The target was an Imm30 family immunity protein from Nostoc sp.

Target sequence: MNQNNLLAILRQNRLMQTQQQVTDFENALAEIANNPEQQNLSAYHLILDGQCQQPEVMFSLIDFLESFDIEEQIAAFIKVVPQLMINAPEWTKIIHDRILNDDSAFM

Starting minibinder sequence: SEEVREALDKALDKLEDIVKEALKKGEEPPMDELREVFEKRFKAMKEVKPELAGLSDEEIKKILDEQLKTFREELKEAIEKAKKAKEAKQ

This is the structural model for those sequences.
């Protein structure tokens, strides 16, 4: 399946107001996770939405984002923080806090 | 450092306030204010995350330009939705 189509399915269903939206979101996320593309990591972040009615499923998206190398995650996240603050301010603060609390040898 | 961490947290709060005001007023914020907030946050993050140390000034400028472009597009859509919601109630 085309990554752009999978991202569109995630975006269309991210409010999760019905069980069908949850199922479609989860299926698309699982397909992306089976063949992740690092160049899409910023776009994957932009799926986050604070109006999602099923926050446990949104945490699954966060788990997927955190499955990438920390360097890749940080670089992708910082590119889209301002846009994320429009639709997902609380999720963005969670990721921000996790990134800043992630110790490295040089912090 | 704790001072840089606090500055990063405040920058997120500022971004949230900018978005809330733009949606309330139905107006885009000044471009110079946005660029200043985005740039300060990016540079502060670069100071505390060595994973970002390899970014050149040119690469950072490209990233900031794209951030401003896409933020403006997303915010315009959000402003239009908020205006339509207000008109439907009137």
């Amino acid at each position: 399946m085309n990554q752009n189509n999978l991202l569109a399915i995630l975006r269309q269903n991210r409010l999760m107001q019905t069980q069908q939206q949850v199922t479609d979101f989860e299926n698309a996320l699982a397909e992306i996770a089976n063949n992740p593309e690092q160049q899409n990591l910023s776009a994957y972040h932009l799926i986050l939405d604070g109006q999602c009615q099923q926050p446990e499923v949104m945490f699954s998206l966060i788990d997927f984002l955190e499955s990438f190398d920390i360097e890749e995650q940080i670089a992708a996240f910082i590119k889209v923080v301002p846009q994320l603050m429009i639709n997902a301010p609380e999720w963005t603060k969670i990721i921000h806090d996790r990134i800043l609390n992630d110790d490295s040898a040089f912090m | 450092s704790e001072e840089v961490r606090e500055a990063l947290d405040k920058a997120l709060d500022k971004l949230e306030d900018i978005v809330k005001e733009a949606l309330k007023k139905g107006e885009e914020p000044p471009m110079d204010e946005l660029r200043e907030v985005f740039e300060k946050r990016f540079k502060a993050m670069k100071e505390v995350k060595p994973e970002l140390a390899g970014l050149s000034d040119e690469e950072i400028k490209k990233i900031l330009d794209e951030q401003l472009k896409t933020f403006r597009e997303e915010l315009k859509e959000a402003i239009e939705k908020a205006k339509k919601a207000k008109e439907a109630k009137q």

All structures and effects on binding described here came from computational prediction, and none was measured in a laboratory.

## Design 1: K49R and Q67Y

The predicted outcome of K49R with Q67Y was a loss of binding. In the binder's loop, K49 had touched target I74, I99 and L100 and hydrogen-bonded to the I99 backbone. Arginine kept only I74 and bonded to the target's E71 backbone instead. On helix 3, Y67 retained the glutamine's contacts and added a hydrogen bond to target Q83. That extra bond did not rescue the pair, and the starting design remained the parent.

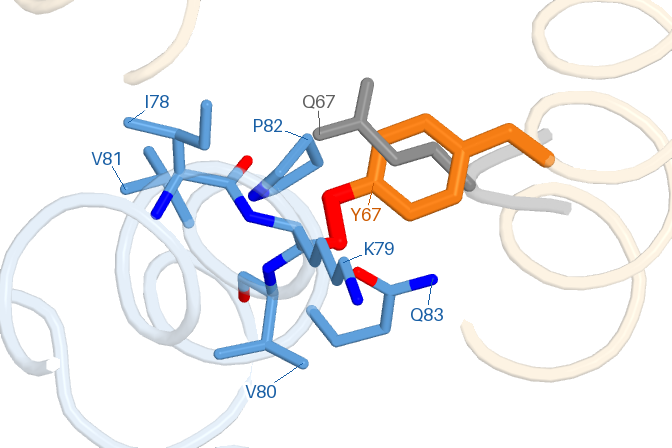
Q67Y beside target I78, K79, P82 and Q83, with the old side chain gray, the new one orange and target residues blue. Here and below, any dashes link polar atoms that lie close in one sampled model; the text goes by what most predictions agree on, which may be fewer bonds.

## Design 2: R41Q and K49R

Given R41Q and K49R, the design was expected to surpass the parent in binding. On helix 2, Q41 rested against target V81 as the arginine had. This time R49 preserved the contacts with target I74 and I99, including the backbone hydrogen bond, though it left L100. Binder D9 also lost its bond to target H96. These contacts did not explain the gain, and neither mutation could be credited alone. Both were carried forward.

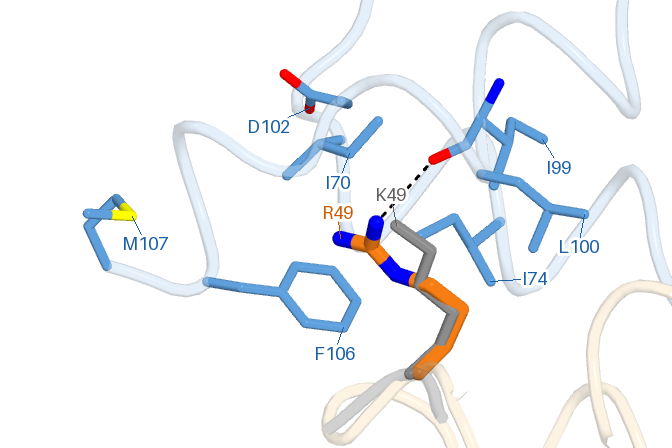
K49R near target I74, I99 and L100.

## Design 3: L12F and Q67H

With L12F and Q67H made, the binder was predicted to bind far worse. On helix 1, F12 extended the leucine's contacts with target M85 and H96 to T92 and K93, while binder E16 lost its salt bridge to K93. H67 kept the bond to the target's I78 backbone but left K79. The phenyl ring may have crowded out the salt bridge, although the histidine could also have been responsible. Neither was kept.

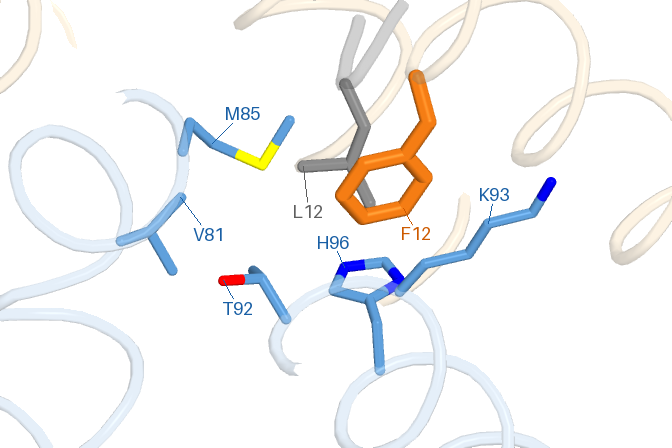
L12F among target M85, T92, K93 and H96.

## Design 4: E16S and R49T

E16S with R49T marked a large regression from the parent in predicted binding. On helix 1, E16 had lain against target M85 and P89 and paired with K93, while binder R49 had reached the target's I99 backbone. The variant could not be placed reliably, so its contacts were unknown. Serine and threonine were plausibly too short to span those distances, and both were dropped.

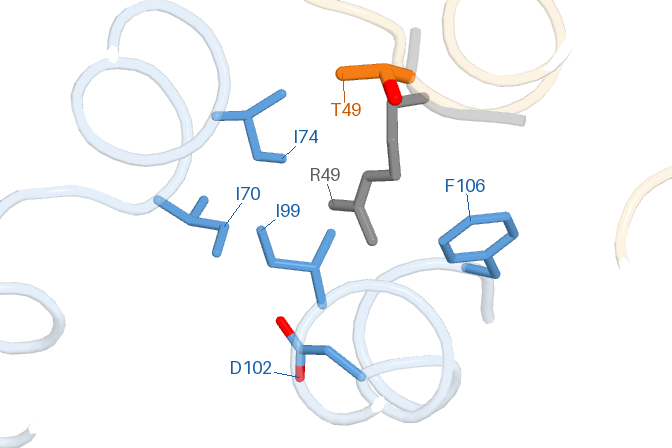
R49T near target I74 and I99, with the variant laid onto the parent's pose.

## Design 5: R49K and L52Y

R49K and L52Y in the binder's loop were expected to lower affinity sharply. Position 49 moved from target I74 and I99 to E71, and position 52 from target I74 and I78 to A75. Binder E51 lost I74 as well. The loop appeared to have slipped off its hydrophobic patch. Lysine had reached that patch in the starting design, which cast suspicion on the bulky tyrosine without isolating it. The parent stood.

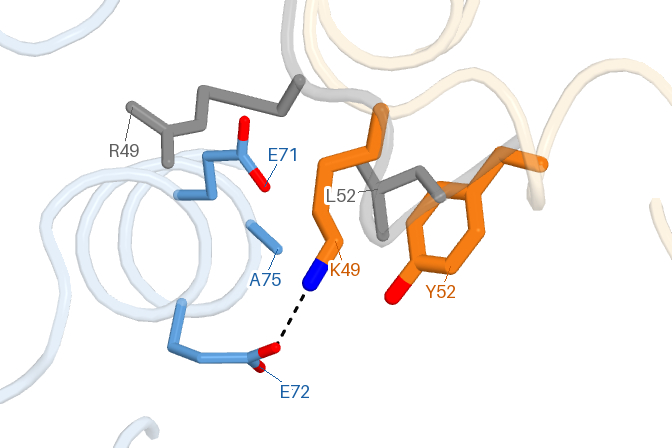
R49K and L52Y near target E71, E72 and A75, with the parent laid onto the new pose.

## Design 6: D9E and M45F

With D9E and M45F, the prediction was that binding would probably be untouched. On helix 1, E9 remained near the like charge of target D97, as the aspartate had been. On helix 2, F45 kept target I78 and added H96 and L100, but binder R5 lost its contact with L100. Gains and losses may have cancelled, and the pair was not adopted.

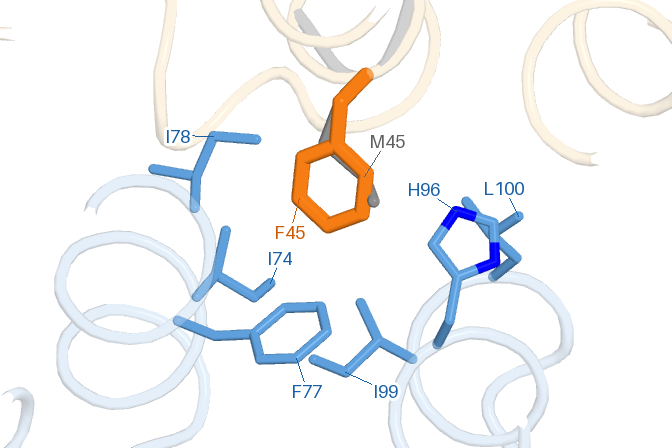
M45F facing target I78, H96 and L100.

## Design 7: E16N and F71L

The computed outcome of E16N with F71L was a large loss of binding. In the parent, F71 on helix 3 had covered target P82, Q83 and I86, and binder E16 had paired with target K93. No dependable arrangement of the new complex emerged. Asparagine lacked the charge for a salt bridge and leucine offered less surface than the ring, so either could have contributed. Both were discarded.

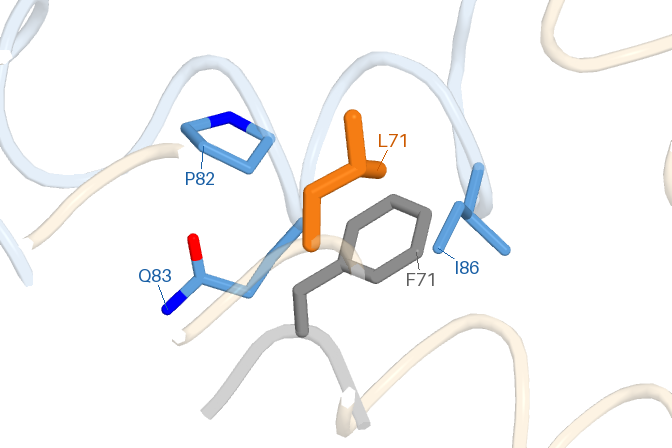
F71L beside target P82, Q83 and I86.

## Design 8: V48L and L75V

Given V48L and L75V, the design was expected to fall short of the parent in binding. On helix 2, L48 settled against target L100, which valine had only grazed, and binder R49 reached it too. On helix 3, position 75 stayed at the fringe of target I86. The added contacts did not account for the loss, and the parent was retained.

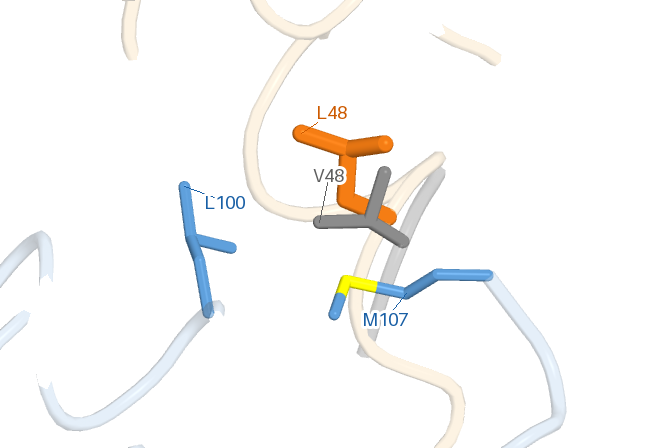
V48L near target L100 and M107.

## Design 9: R5Y and R49E

Once R5Y and R49E were made, the binder was predicted to bind far worse. R5 on helix 1 had leaned on target L100, and binder R49 had hydrogen-bonded to the target's I99 backbone. The variant's position was too uncertain to assign contacts. Glutamate could not donate a hydrogen bond to a backbone carbonyl, a plausible cause, though the tyrosine's share was unknown. Neither went forward.

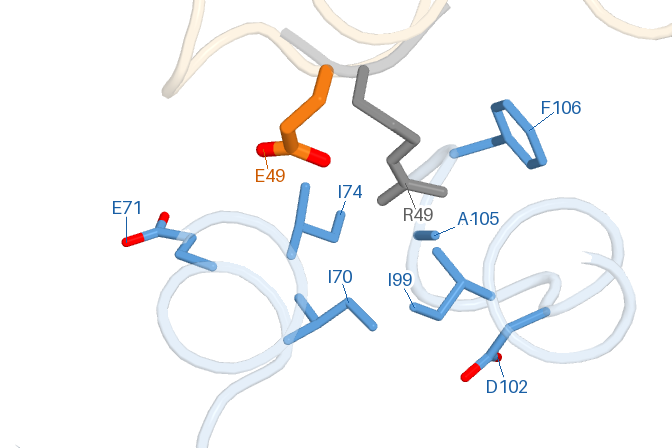
R49E near target E71, I74, I99 and D102.

## Design 10: E16A and Q67R

E16A with Q67R registered as a steep decline in modelled binding, with no trustworthy placement on the target. Alanine removed the carboxylate that had paired with target K93. Arginine replaced a neutral amide bonded to the target's I78 backbone and may have brought a positive charge too near target K79. The two effects could not be separated, and the parent stayed.

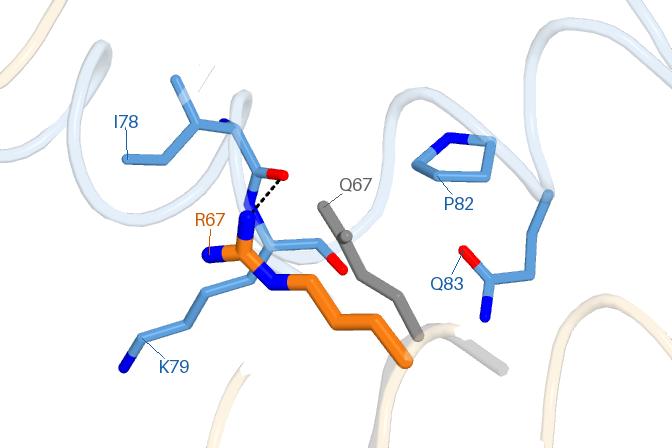
Q67R beside target I78, K79, P82 and Q83.

## Design 11: M45L

M45L in the binder was expected to lower affinity greatly. Leucine still touched target I78, as methionine had, but in the nearby binder loop E51 lost target I74 and L52 lost I78. A seemingly conservative swap thus had effects beyond its own position, perhaps because branched leucine fitted the space differently and shifted the loop. Methionine was retained.

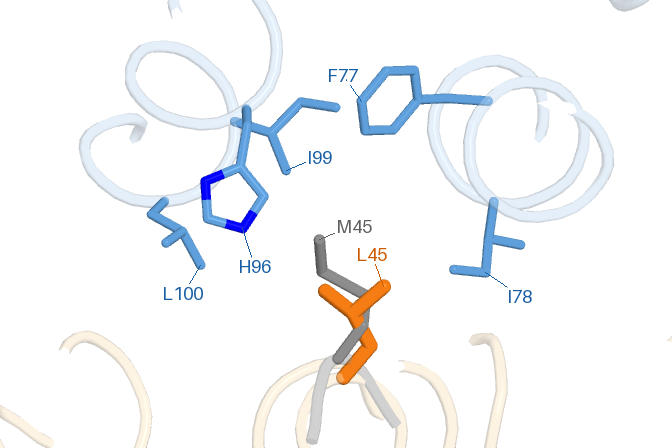
M45L among target F77, I78, H96 and L100.

## Design 12: Q41A and Q67H

With Q41A and Q67H, binding was predicted to be severely compromised. Binder Q41 had touched target V81, while binder Q67 had bonded to the target's I78 backbone and rested on K79 and P82. The new complex was too uncertain to interpret. Q67H had now appeared in two large losses, suggesting a poor fit for the ring, but never alone. The pair was rejected.

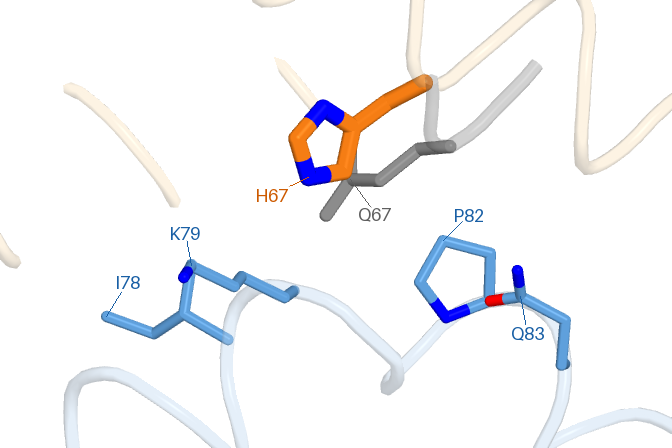
Q67H beside target I78, K79, P82 and Q83.

## Design 13: M45F

The predicted outcome of M45F alone was no real change in binding. The ring kept methionine's contact with target I78 and this time added I74 and F77. Since phenylalanine was tolerated and leucine was not, shape or reach seemed to matter here beyond hydrophobicity. The broader contact brought no advantage, so M45 stayed.

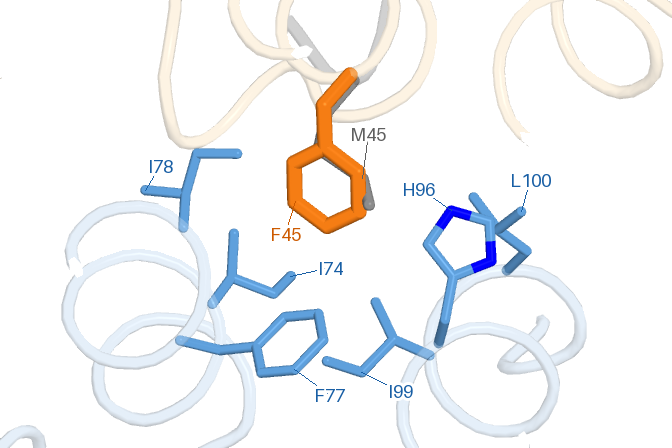
M45F facing target I74, F77 and I78.

## Design 14: E51Y

Given E51Y, the design was expected to bind less well than the parent. In the loop, E51 had lain against target E71 and I74, whereas tyrosine met A75, and binder L52 lost I74 too. As in design 5, a loop tyrosine accompanied a retreat from I74, suggesting that this contact was worth preserving. The mutation was dropped.

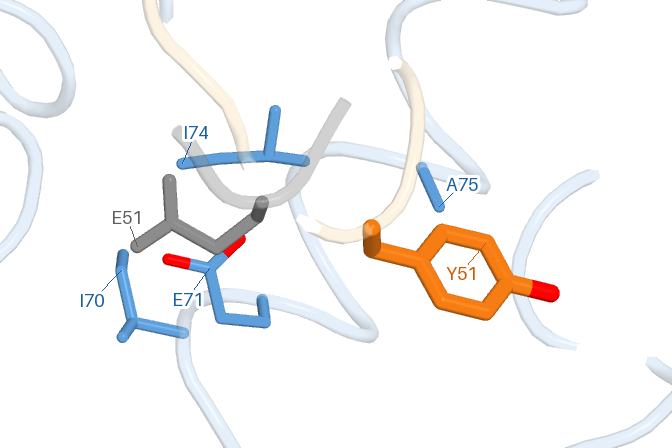
E51Y near target E71, I74 and A75.

## Design 15: A44L

With A44L made, the binder was predicted to bind better. Neither alanine nor leucine at this helix 2 position made a consistent contact with the target, so the interface offered no direct explanation. The larger side chain may have steadied the binder's own helices. This design became the parent.

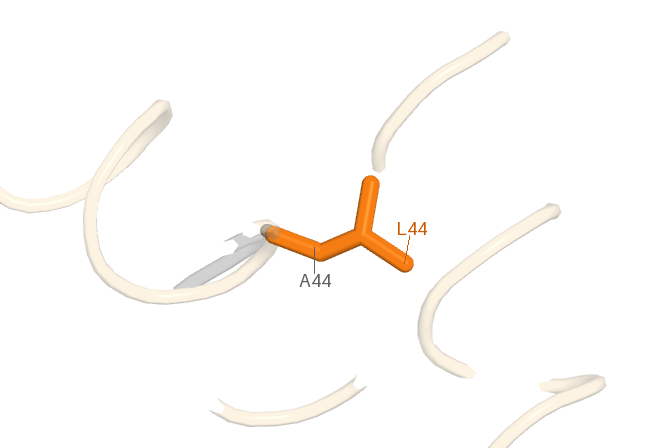
A44L, with no target residue close enough to be drawn.

## Design 16: V4F

V4F amounted to no appreciable change from the parent in computed binding. Near the start of helix 1, neither valine nor phenylalanine engaged the target consistently. Added hydrophobic bulk away from the interface was therefore no general recipe, and V4 was kept.

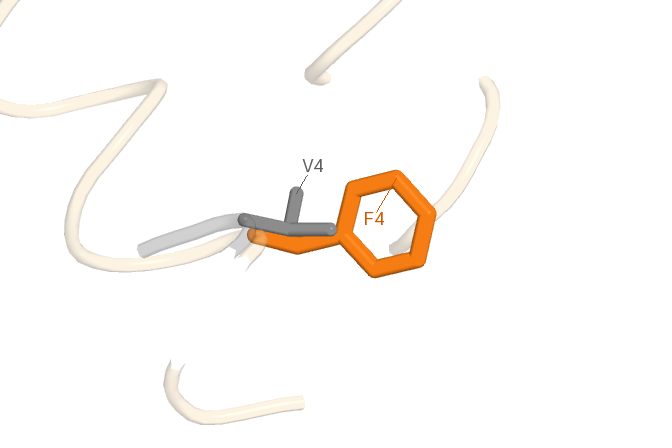
V4F, with no target residue near enough to appear.

## Design 17: E66F and D74 from E74D

E66F and E74D in the binder's helix 3 were expected to raise affinity. E66 had only brushed target Q83, whereas F66 lay against K79, plausibly along the lysine's hydrocarbon stem. The shorter D74 hydrogen-bonded to target Q83 in place of N87. Elsewhere, binder L12 gained target K93, while binder L15, Q41 and L52 lost target P82, V81 and I78, respectively. Either mutation could have driven the gain, and both entered the parent.

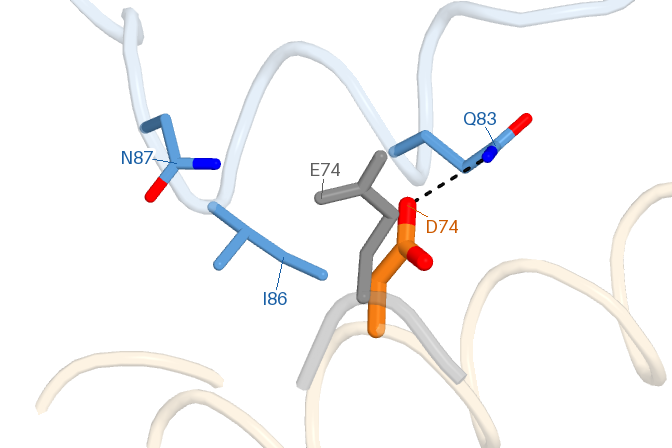
E74D beside target Q83, I86 and N87.

## Design 18: D9T

With D9T, predicted binding was essentially untouched. Threonine removed the negative charge near target D97 and made only glancing contact with H96. Relieving that apparent repulsion brought no benefit, suggesting that it had cost little, and D9 remained.

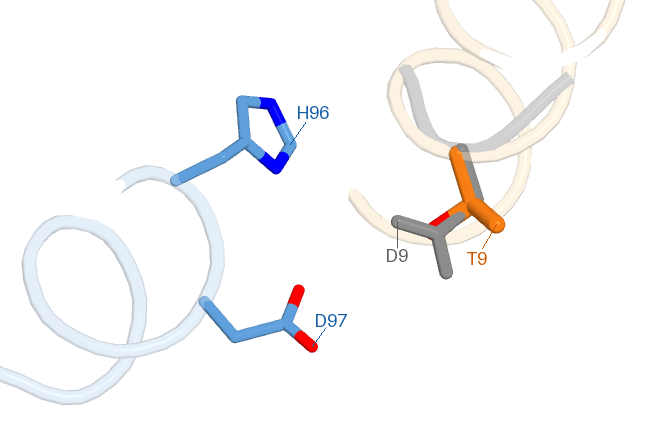
D9T near target H96 and D97.

## What the predictions favored

The best design was design 17, carrying R41Q, A44L, K49R, E66F and E74D. It was predicted to bind far better than the start, with a confidently modelled interface.

Final sequence: SEEVREALDKALDKLEDIVKEALKKGEEPPMDELREVFEKQFKLMKEVRPELAGLSDEEIKKILDFQLKTFREDLKEAIEKAKKAKEAKQ

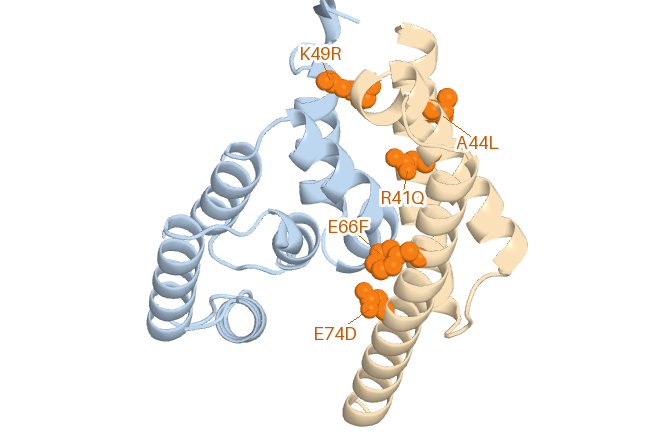
The final complex, with the target pale blue, the binder pale orange and the side chains that differ from the start as orange spheres.

The predictions favored hydrophobic coverage of the target's helices, supported by well-placed polar groups. On binder helix 1, R5 and L8 covered target L100, L12 and L15 met M85, and V19 met I86, while acidic D13 and E16 paired with target K93. On helix 2, F38 met target P82, and F42 and M45 met I78. Position 45 accepted methionine or phenylalanine, and leucine was preferred to alanine at 44 despite making no steady target contact.

In the binder's loop, the favored arrangement held R49, E51 and L52 against target I74, with a long hydrogen-bond donor at 49 reaching the I99 backbone. On helix 3, it placed glutamine at 67 against the target's I78 backbone, aromatic F66 on target K79 and F71 on P82 and I86, and small polar T70 and D74 within bonding reach of target Q83.

The clearest things to avoid were leucine at binder position 45 and tyrosine at 51, each unfavorable alone. With less certainty, because they came in pairs, the predictions also disfavored shortening and neutralizing E16, placing threonine or glutamate at 49, adding rings at 12 or 52, and replacing Q67. Overall, they favored preserving the contacts with target I74, I78, K93 and I99 over simply adding more.